Reading a designed interface on UPF0102 protein C12CBH8_17310, one swap at a time

The target is UPF0102 protein C12CBH8_17310, from Eubacteriales. The binder is a 93-residue minibinder. Structures and binding effects here are all computed, and plausible as they may look, none has been measured.

Target sequence: MTPAEKGVFGEQIATILLEKKGYAIVDRRYRTRWGEIDIIAQKERYLVFVEVKTRSLSAIAAPKEWVDAAKQRHIVKTASLYWMEHGPDLQPRFDVVEIVLTEDRPLVRHIENAFDAGDAFGSA
Starting binder sequence: MKKKRIIIKIIFRDKNGDETVLEFELNENGKLLSLKYYDKDANGNIREKPISKEMEELAKDLAEALDVAFELPMGDEDGEVEIEIRREEVEVR

In the starting model, the binder lies against target helices and a nearby strand. Binder Phe12, Thr20, Leu22 and Tyr37 meet target Ile16, with Phe12 also reaching Ile13 and Leu17. Binder Leu58 and Leu62, on a helix, touch target Val8 and Phe9. Binder Met74 rests on target Pro106 and Leu107. Acidic binder residues pair with basic target ones: Asp76 and Asp78 with Lys21, Glu77 with Arg109. This design is the first reference. Each variant is compared with the current reference, which changes only when a variant replaces it.

1. Binder Met55, on the helix, makes only slight contact with target Gln12. What does M55R do? The calculation neither favors nor disfavors it, and the reference stays. Arg55 grazes target Gln12, Thr15, Ile16 and Glu19, while binder Asp78 loses its salt bridge with Lys21. The new positive charge lies near Glu19 but forms no firm pairing, which may be why little changes.

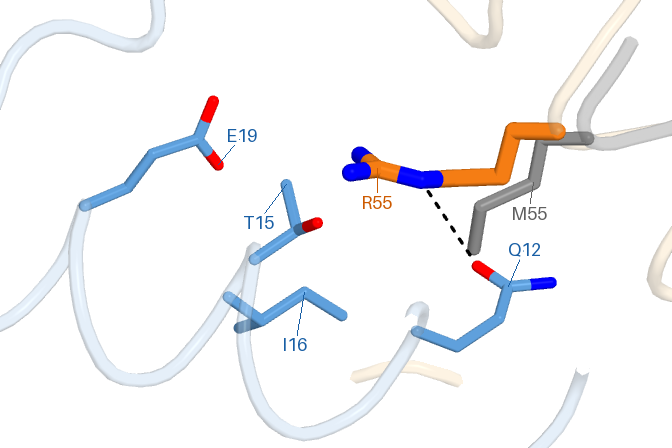
Close-up of M55R near target Gln12, Thr15, Ile16 and Glu19, with the old side chain gray, the new one orange and the target's residues blue. In every panel, a dashed line is a polar contact in that particular model; a bond that most other predictions lack is treated as absent in the text.

2. Loop residue Asp78 of the binder forms a salt bridge with target Lys21, though target Glu112, of like charge, is close. Does D78E, which keeps the charge on a longer side chain, matter? Affinity is expected to stay about level, so the reference is kept. Glu78 has no lasting target contact, and binder Asp76 also loses its salt bridge with Lys21. The contacts alone would suggest a loss, so they do not explain this result.

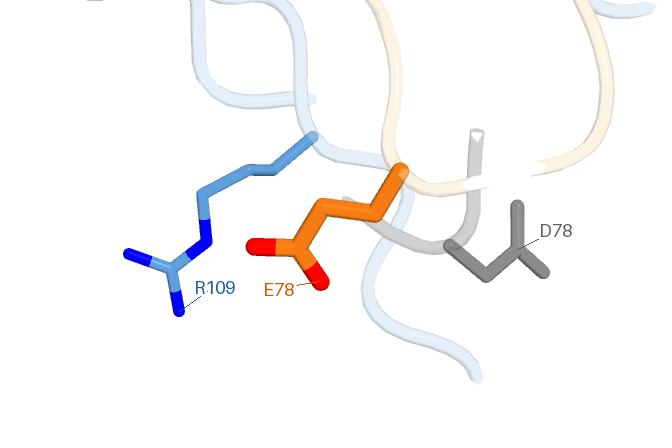
Close-up of D78E, with target Arg109 drawn.

3. Take four swaps together: F12E, E54P, M74K and E77V. Phe12 covers target Ile13, Ile16 and Leu17; Met74 touches Pro106 and Leu107; Glu77 pairs with Arg109; Glu54 has no steady contact. What follows? The set is expected to reduce affinity greatly, and the reference stands. The model offers no trustworthy pose, so new contacts cannot be read. Charges placed against greasy surface are a likely part of the problem, but no single swap can be blamed.

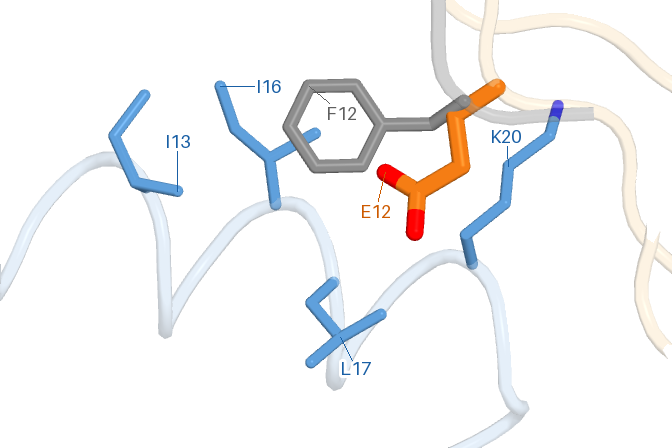
Close-up of F12E laid onto the earlier design's pose, with target Ile13, Ile16, Leu17 and Lys20.

4. Can tyrosine serve at two greasy positions? F12Y alters the residue over target Ile13, Ile16 and Leu17, and M74Y the one on Pro106 and Leu107. The pair is strongly disfavored by the calculation; the reference is unchanged. Again the predicted pose is too uncertain to interpret. Tyrosine's polar hydroxyl may fit poorly against such surfaces, but the two effects are not separated.

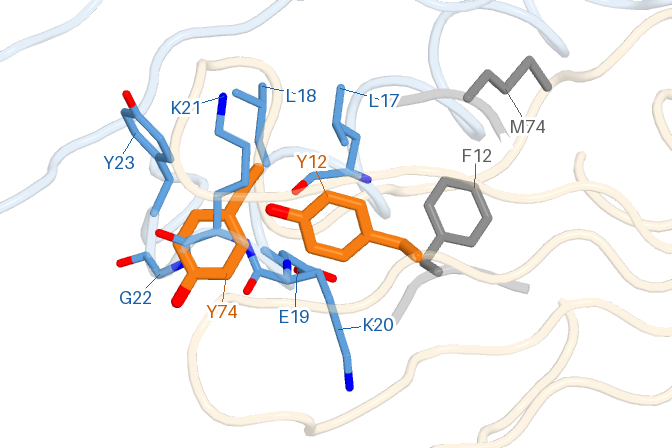
Close-up of F12Y and M74Y laid onto the earlier design's pose, with target residues from Leu17 to Tyr23.

5. Binder Thr20 touches target Ile16 and Lys20 and hydrogen-bonds to Lys20, while loop residue Phe70 rests on Asp104. What do T20Q and F70Y do together? They are expected to reduce affinity, and the reference remains. With no reliable pose, the fate of those contacts is unknown. Glutamine is bulkier than threonine and may crowd its site, though F70Y could equally be responsible.

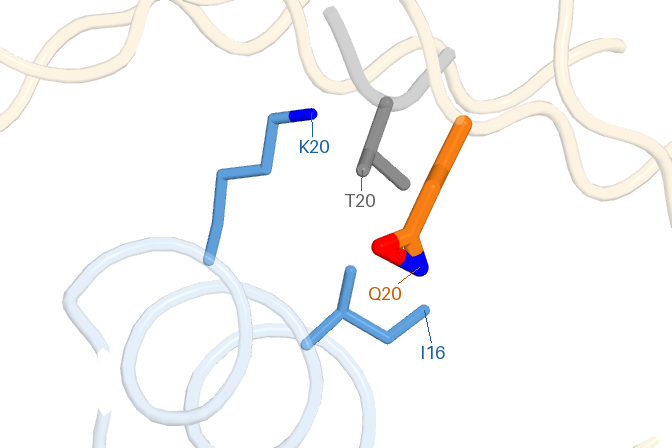
Close-up of T20Q, with target Ile16 and Lys20.

6. Now F12Y comes with E77R. Phe12 still covers target Ile13, Ile16 and Leu17, and Glu77 holds its salt bridge with Arg109. How does the pair fare? A large loss of affinity is expected, so neither swap is carried forward. No dependable pose emerges. E77R would set a positive charge near the positive Arg109, a plausible source of trouble, but F12Y is present too and the blame cannot be divided.

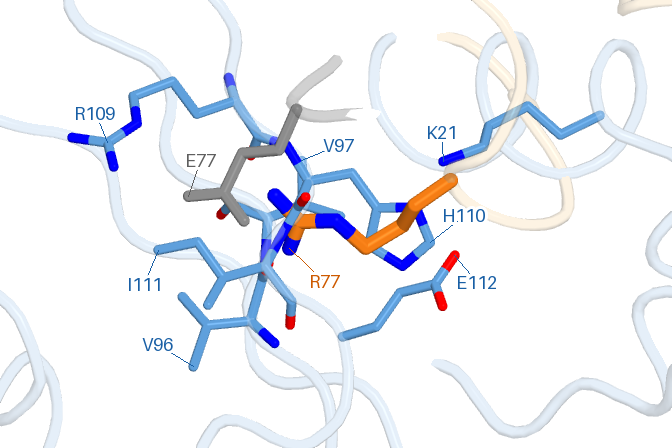
Close-up of E77R laid onto the earlier design's pose, with nearby target residues including Lys21, Arg109 and Glu112.

7. On the binder's helix, Leu58 touches target Val8; on a strand, Leu72 touches Arg105. What comes of L58D with L72M? The pair is favored by the calculation, and this variant becomes the reference, with both swaps carried forward. Asp58 keeps its contact with Val8 and gains a salt bridge with target Arg29, despite lying near Glu11. Met72 touches Asp104 and Arg105. Nearby, binder Glu54 reaches Arg28 and Arg29, and Glu57 pairs with Arg29. Acid facing arginine probably helps, though L72M may contribute.

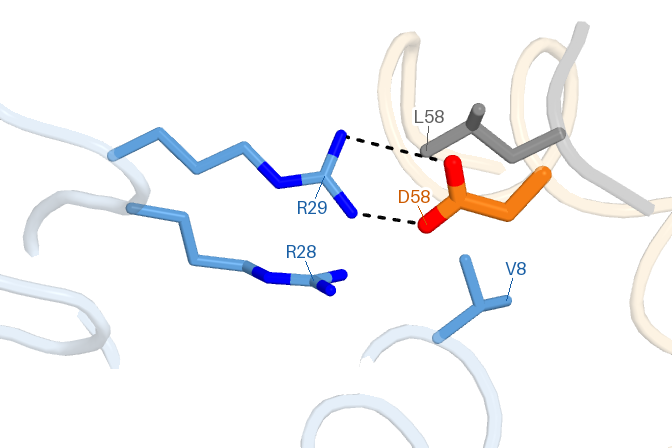
Close-up of L58D, with target Val8, Arg28 and Arg29.

8. Binder Gly75 joins the target strand through backbone hydrogen bonds with Pro106 and Val108, but has no side chain to offer. Would G75I change much? It is expected to enhance affinity; the variant becomes the reference and Ile75 stays. Both backbone bonds survive, and the new side chain touches target Arg105 and Leu107. Binder Val81 gains contact with Lys21, while Asp14 loses a salt bridge with Lys20. The added greasy contact, at no cost to the strand pairing, is the likely benefit.

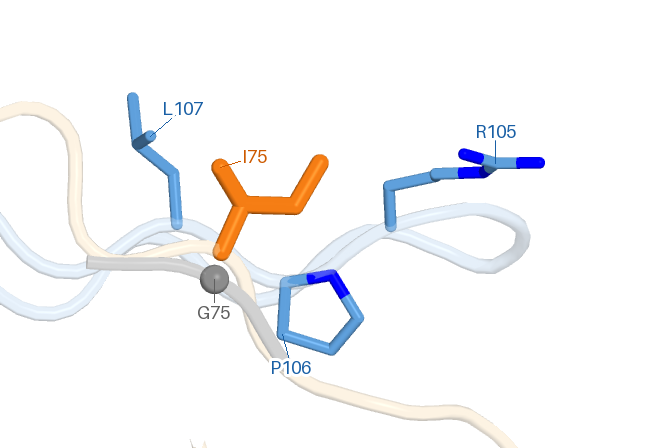
Close-up of G75I, with target Arg105, Pro106 and Leu107.

9. Val81, on a binder strand, touches target Leu17, Lys20 and Lys21. What if V81Y puts a large aromatic ring there? This single swap is strongly disfavored, and the reference stands. Tyr81 still meets Leu17 and Lys20, and its side chain hydrogen-bonds to the backbone of Lys20. Yet Asp14 and Asp18 lose contacts with Lys20, and Thr20 loses Ile16; only Ile83 gains, at Ile13. The larger side chain probably disturbs its neighbors by more than its new bond repays.

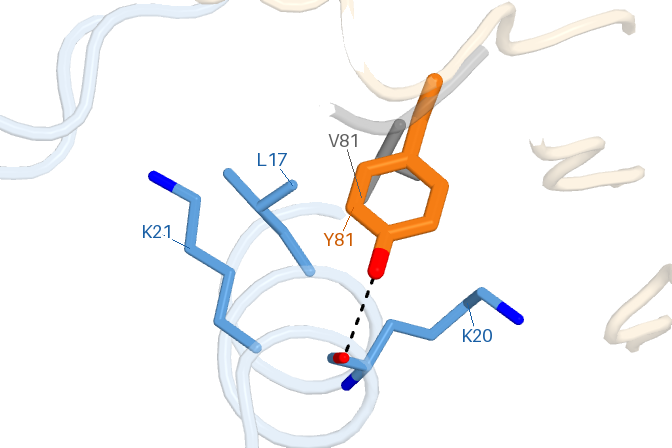
Close-up of V81Y, with target Leu17, Lys20 and Lys21.

10. Consider F12W, E54Q, M74L and I85L at once. Phe12 covers target Ile13, Ile16 and Leu17; Glu54 touches Arg28 but lies near Asp27; Met74 meets Phe9, Ile13 and Pro106; Ile85 meets Phe9. Does the balance shift? Hardly: predicted affinity is about equal, and the reference is retained. Trp12 adds Gln12 and a side-chain hydrogen bond to the backbone of Ile13, Gln54 touches Arg29, Leu74 adds Val108, and Leu85 keeps Phe9. Elsewhere, contacts with Ile16, Glu19 and Lys20 are lost as others form. Three of the swaps trade one greasy side chain for another, which may explain the tolerance.

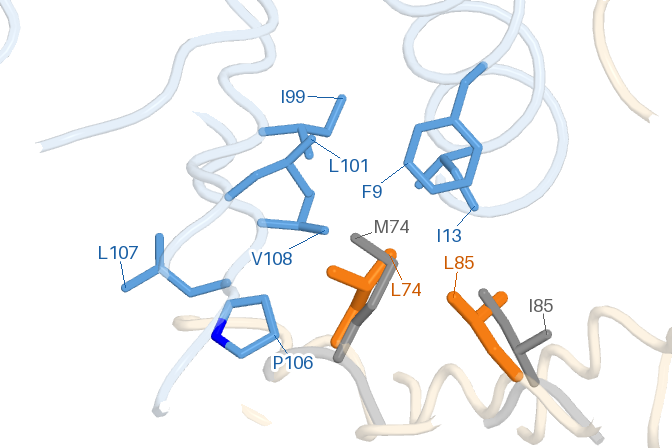
Close-up of M74L and I85L, with target residues including Phe9, Ile13, Pro106 and Val108.

11. Binder Glu64, on the helix, sits near target Glu5, negative beside negative. Does the charge reversal E64K pay? By the calculation it makes no clear difference, so the reference keeps Glu64. Lys64 only grazes Glu5, while Phe70 gains Leu101 and Ile83 gains Ile13. The charges now suit each other, but so light a contact probably contributes little.

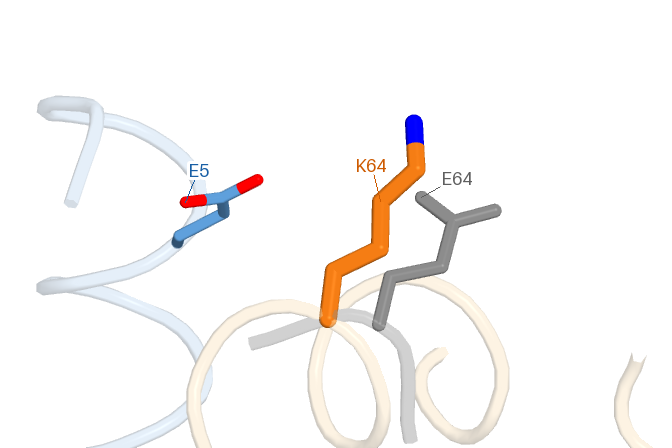
Close-up of E64K, with target Glu5.

12. Lys36, on a binder strand, has no steady target contact. What should K36R do? Predicted affinity is essentially unchanged, and the reference holds. Arg36 meets nothing on the target either, although binder Asp14 forms a salt bridge with Lys20. Swapping one positive side chain for another away from the interface would be expected to matter little.

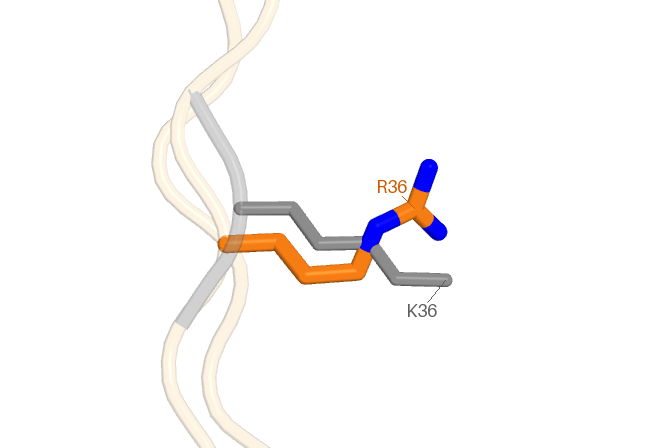
Close-up of K36R, where no target residue is close enough to be drawn.

13. Leu62 is the helix residue touching target Val8, Phe9 and Gln12, and Ile85 also touches Phe9. What happens when L62T and I85V trim both? The pair is expected to reduce affinity severely, and the reference is kept. Thr62 retains only Gln12, and Val85 has no steady target contact. Scattered gains at Gln12, Leu17 and Val108 accompany losses at Gln12 and Ile13. Uncovering greasy Phe9 is the likely cost, shared between the swaps in unknown proportion.

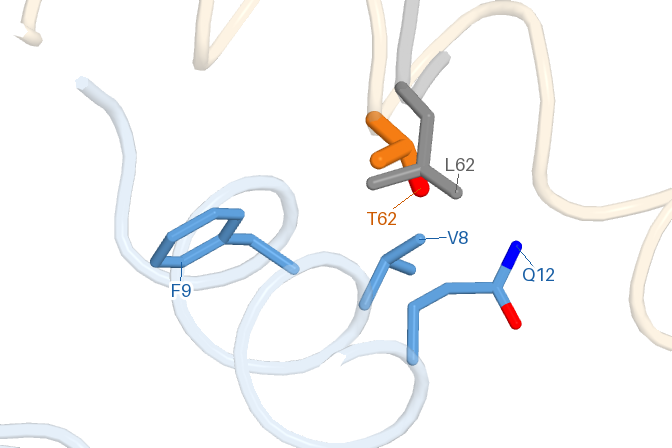
Close-up of L62T, with target Val8, Phe9 and Gln12.

14. M55R returns, now with I85V. In the present reference, Met55 touches target Gln12 and Ile16, and Ile85 touches Phe9. Does the pair do better? It is disfavored, and the reference does not move. Arg55 looks well engaged: hydrogen bonds to Gln12 and Thr15, contact with Ile16, a salt bridge with Glu19. Val85, however, loses Phe9, and Leu22, Leu62 and Met74 lose contacts too. Since M55R alone was neutral on the first reference, the shorter Val85 is the likelier culprit, though not a proven one.

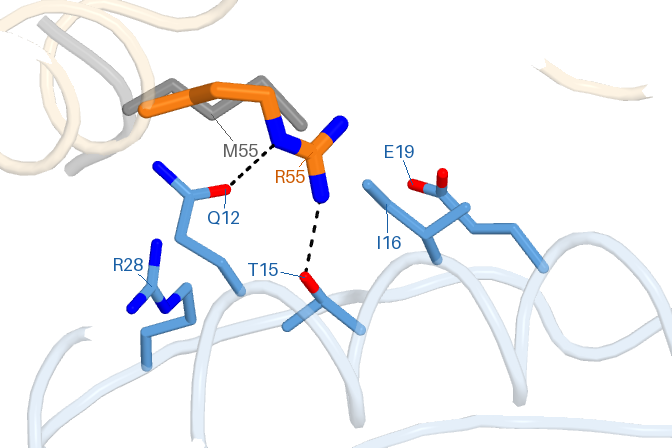
Close-up of M55R, with target Gln12, Thr15, Ile16, Glu19 and Arg28.

15. Phe12 covers target Ile13, Ile16 and Leu17. Can F12V, smaller but still greasy, replace it alone? The calculation sees no real difference, and the reference retains Phe12. Val12 touches Ile16 and Lys20, giving up Ile13 and Leu17. Salt bridges appear from Asp14 to Lys20 and from Lys49 to Glu19, while Met74 and Val81 lose some contacts. The gains may offset the smaller side chain.

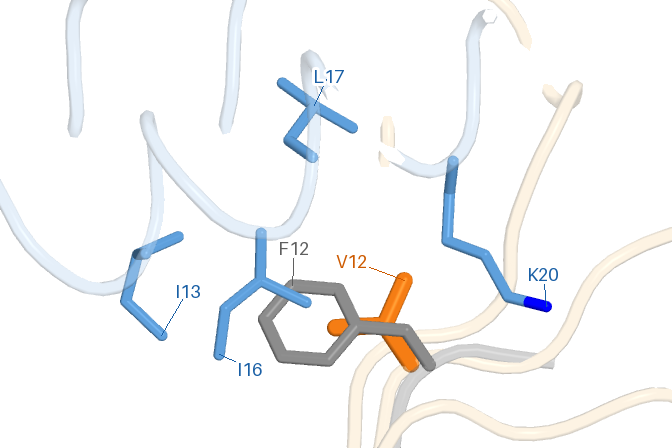
Close-up of F12V, with target Ile13, Ile16, Leu17 and Lys20.

16. Met74 meets target Phe9, Ile13 and Pro106. What does M74R do there by itself? It is expected to reduce affinity, so the reference keeps Met74. Arg74 leaves all three and makes only slight contact with Arg105. Ile75 also loses its backbone bond with Pro106, and Met72 loses Asp104. A positive side chain suits neither the greasy patch nor a neighboring arginine, the probable reason for the loss.

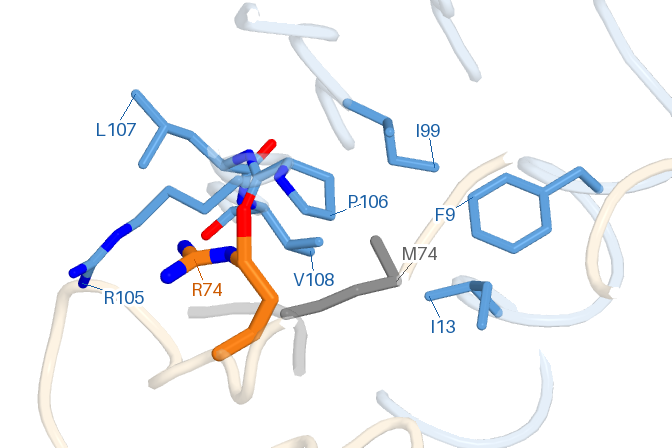
Close-up of M74R, with target residues including Phe9, Ile13, Arg105 and Pro106.

17. Four swaps arrive together: D61Q, E64K, V68S and P73I. Glu64 lies near target Glu5, Pro73 grazes Arg105 and Pro106, and Asp61 and Val68 have no steady contact. What is the result? The set is favored by the calculation, and all four swaps enter a new reference. Gln61 brushes Glu5 and Val8, Ile73 brushes Pro106, and Lys64 and Ser68 have no steady contact. Asp14 regains a salt bridge with Lys20, but Leu22 and Ala65 lose contacts. Less negative charge near Glu5 may help; E64K alone was neutral, and the contacts do not settle which swap matters.

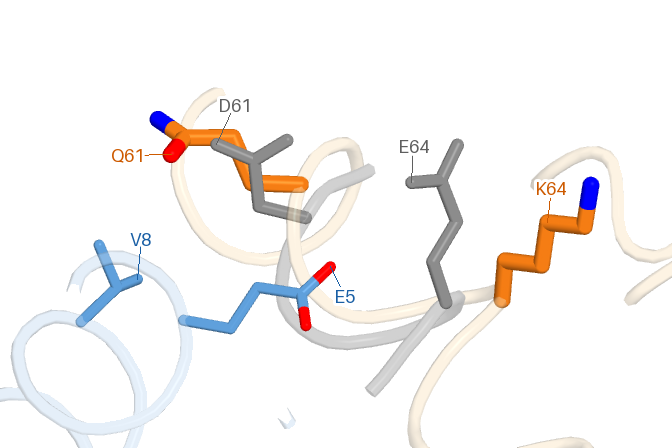
Close-up of D61Q and E64K, with target Glu5 and Val8.

The last reference is the overall best, expected to bind far more strongly than the starting design. It carries L58D, L72M, G75I, D61Q, E64K, V68S and P73I.

Final binder sequence: MKKKRIIIKIIFRDKNGDETVLEFELNENGKLLSLKYYDKDANGNIREKPISKEMEEDAKQLAKALDSAFEMIMIDEDGEVEIEIRREEVEVR

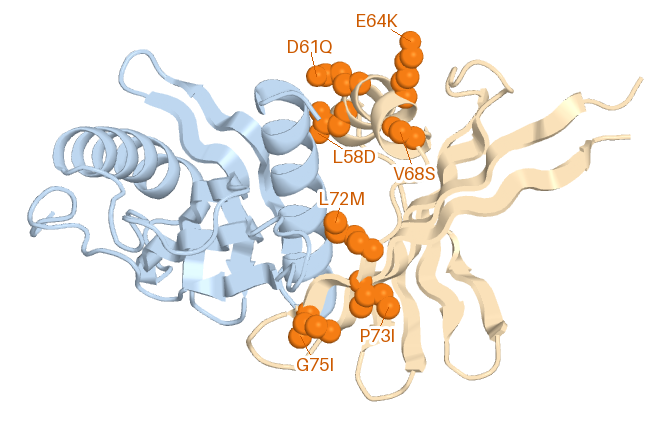
The whole final complex, with the target pale blue, the binder pale orange and the side chains that differ from the start shown as orange spheres.

What does this target want from a binder? First, greasy side chains over its greasy helix and strand surface. At position 12 the predictions accept Phe or Val, and Trp within a neutral set; Glu and Tyr appear only in strongly disfavored sets. Position 74 suits Met, with Leu tolerated in company, while Arg is disfavored on its own. Leu62 and Ile85 cover Phe9, and trimming them is risky, though their effects were never separated. Val81 should stay compact, since Tyr is strongly disfavored. Ile75 is favored, adding side-chain contact while its backbone pairs with the target strand.

Second, the target's basic residues call for acid: Asp58 toward Arg28 and Arg29, Glu77 toward Arg109, and Asp76 and Asp78 toward Lys21. The case for Asp58 comes from a favored pair, and position 78 also tolerates Glu. Near target Glu5, easing the binder's negative charge is reasonable but unproven. Above all, the predictions advise against putting charge on the greasy patch, or positive charge beside the target's arginines. They also warn that a new hydrogen bond or salt bridge does not guarantee a gain if neighboring contacts give way.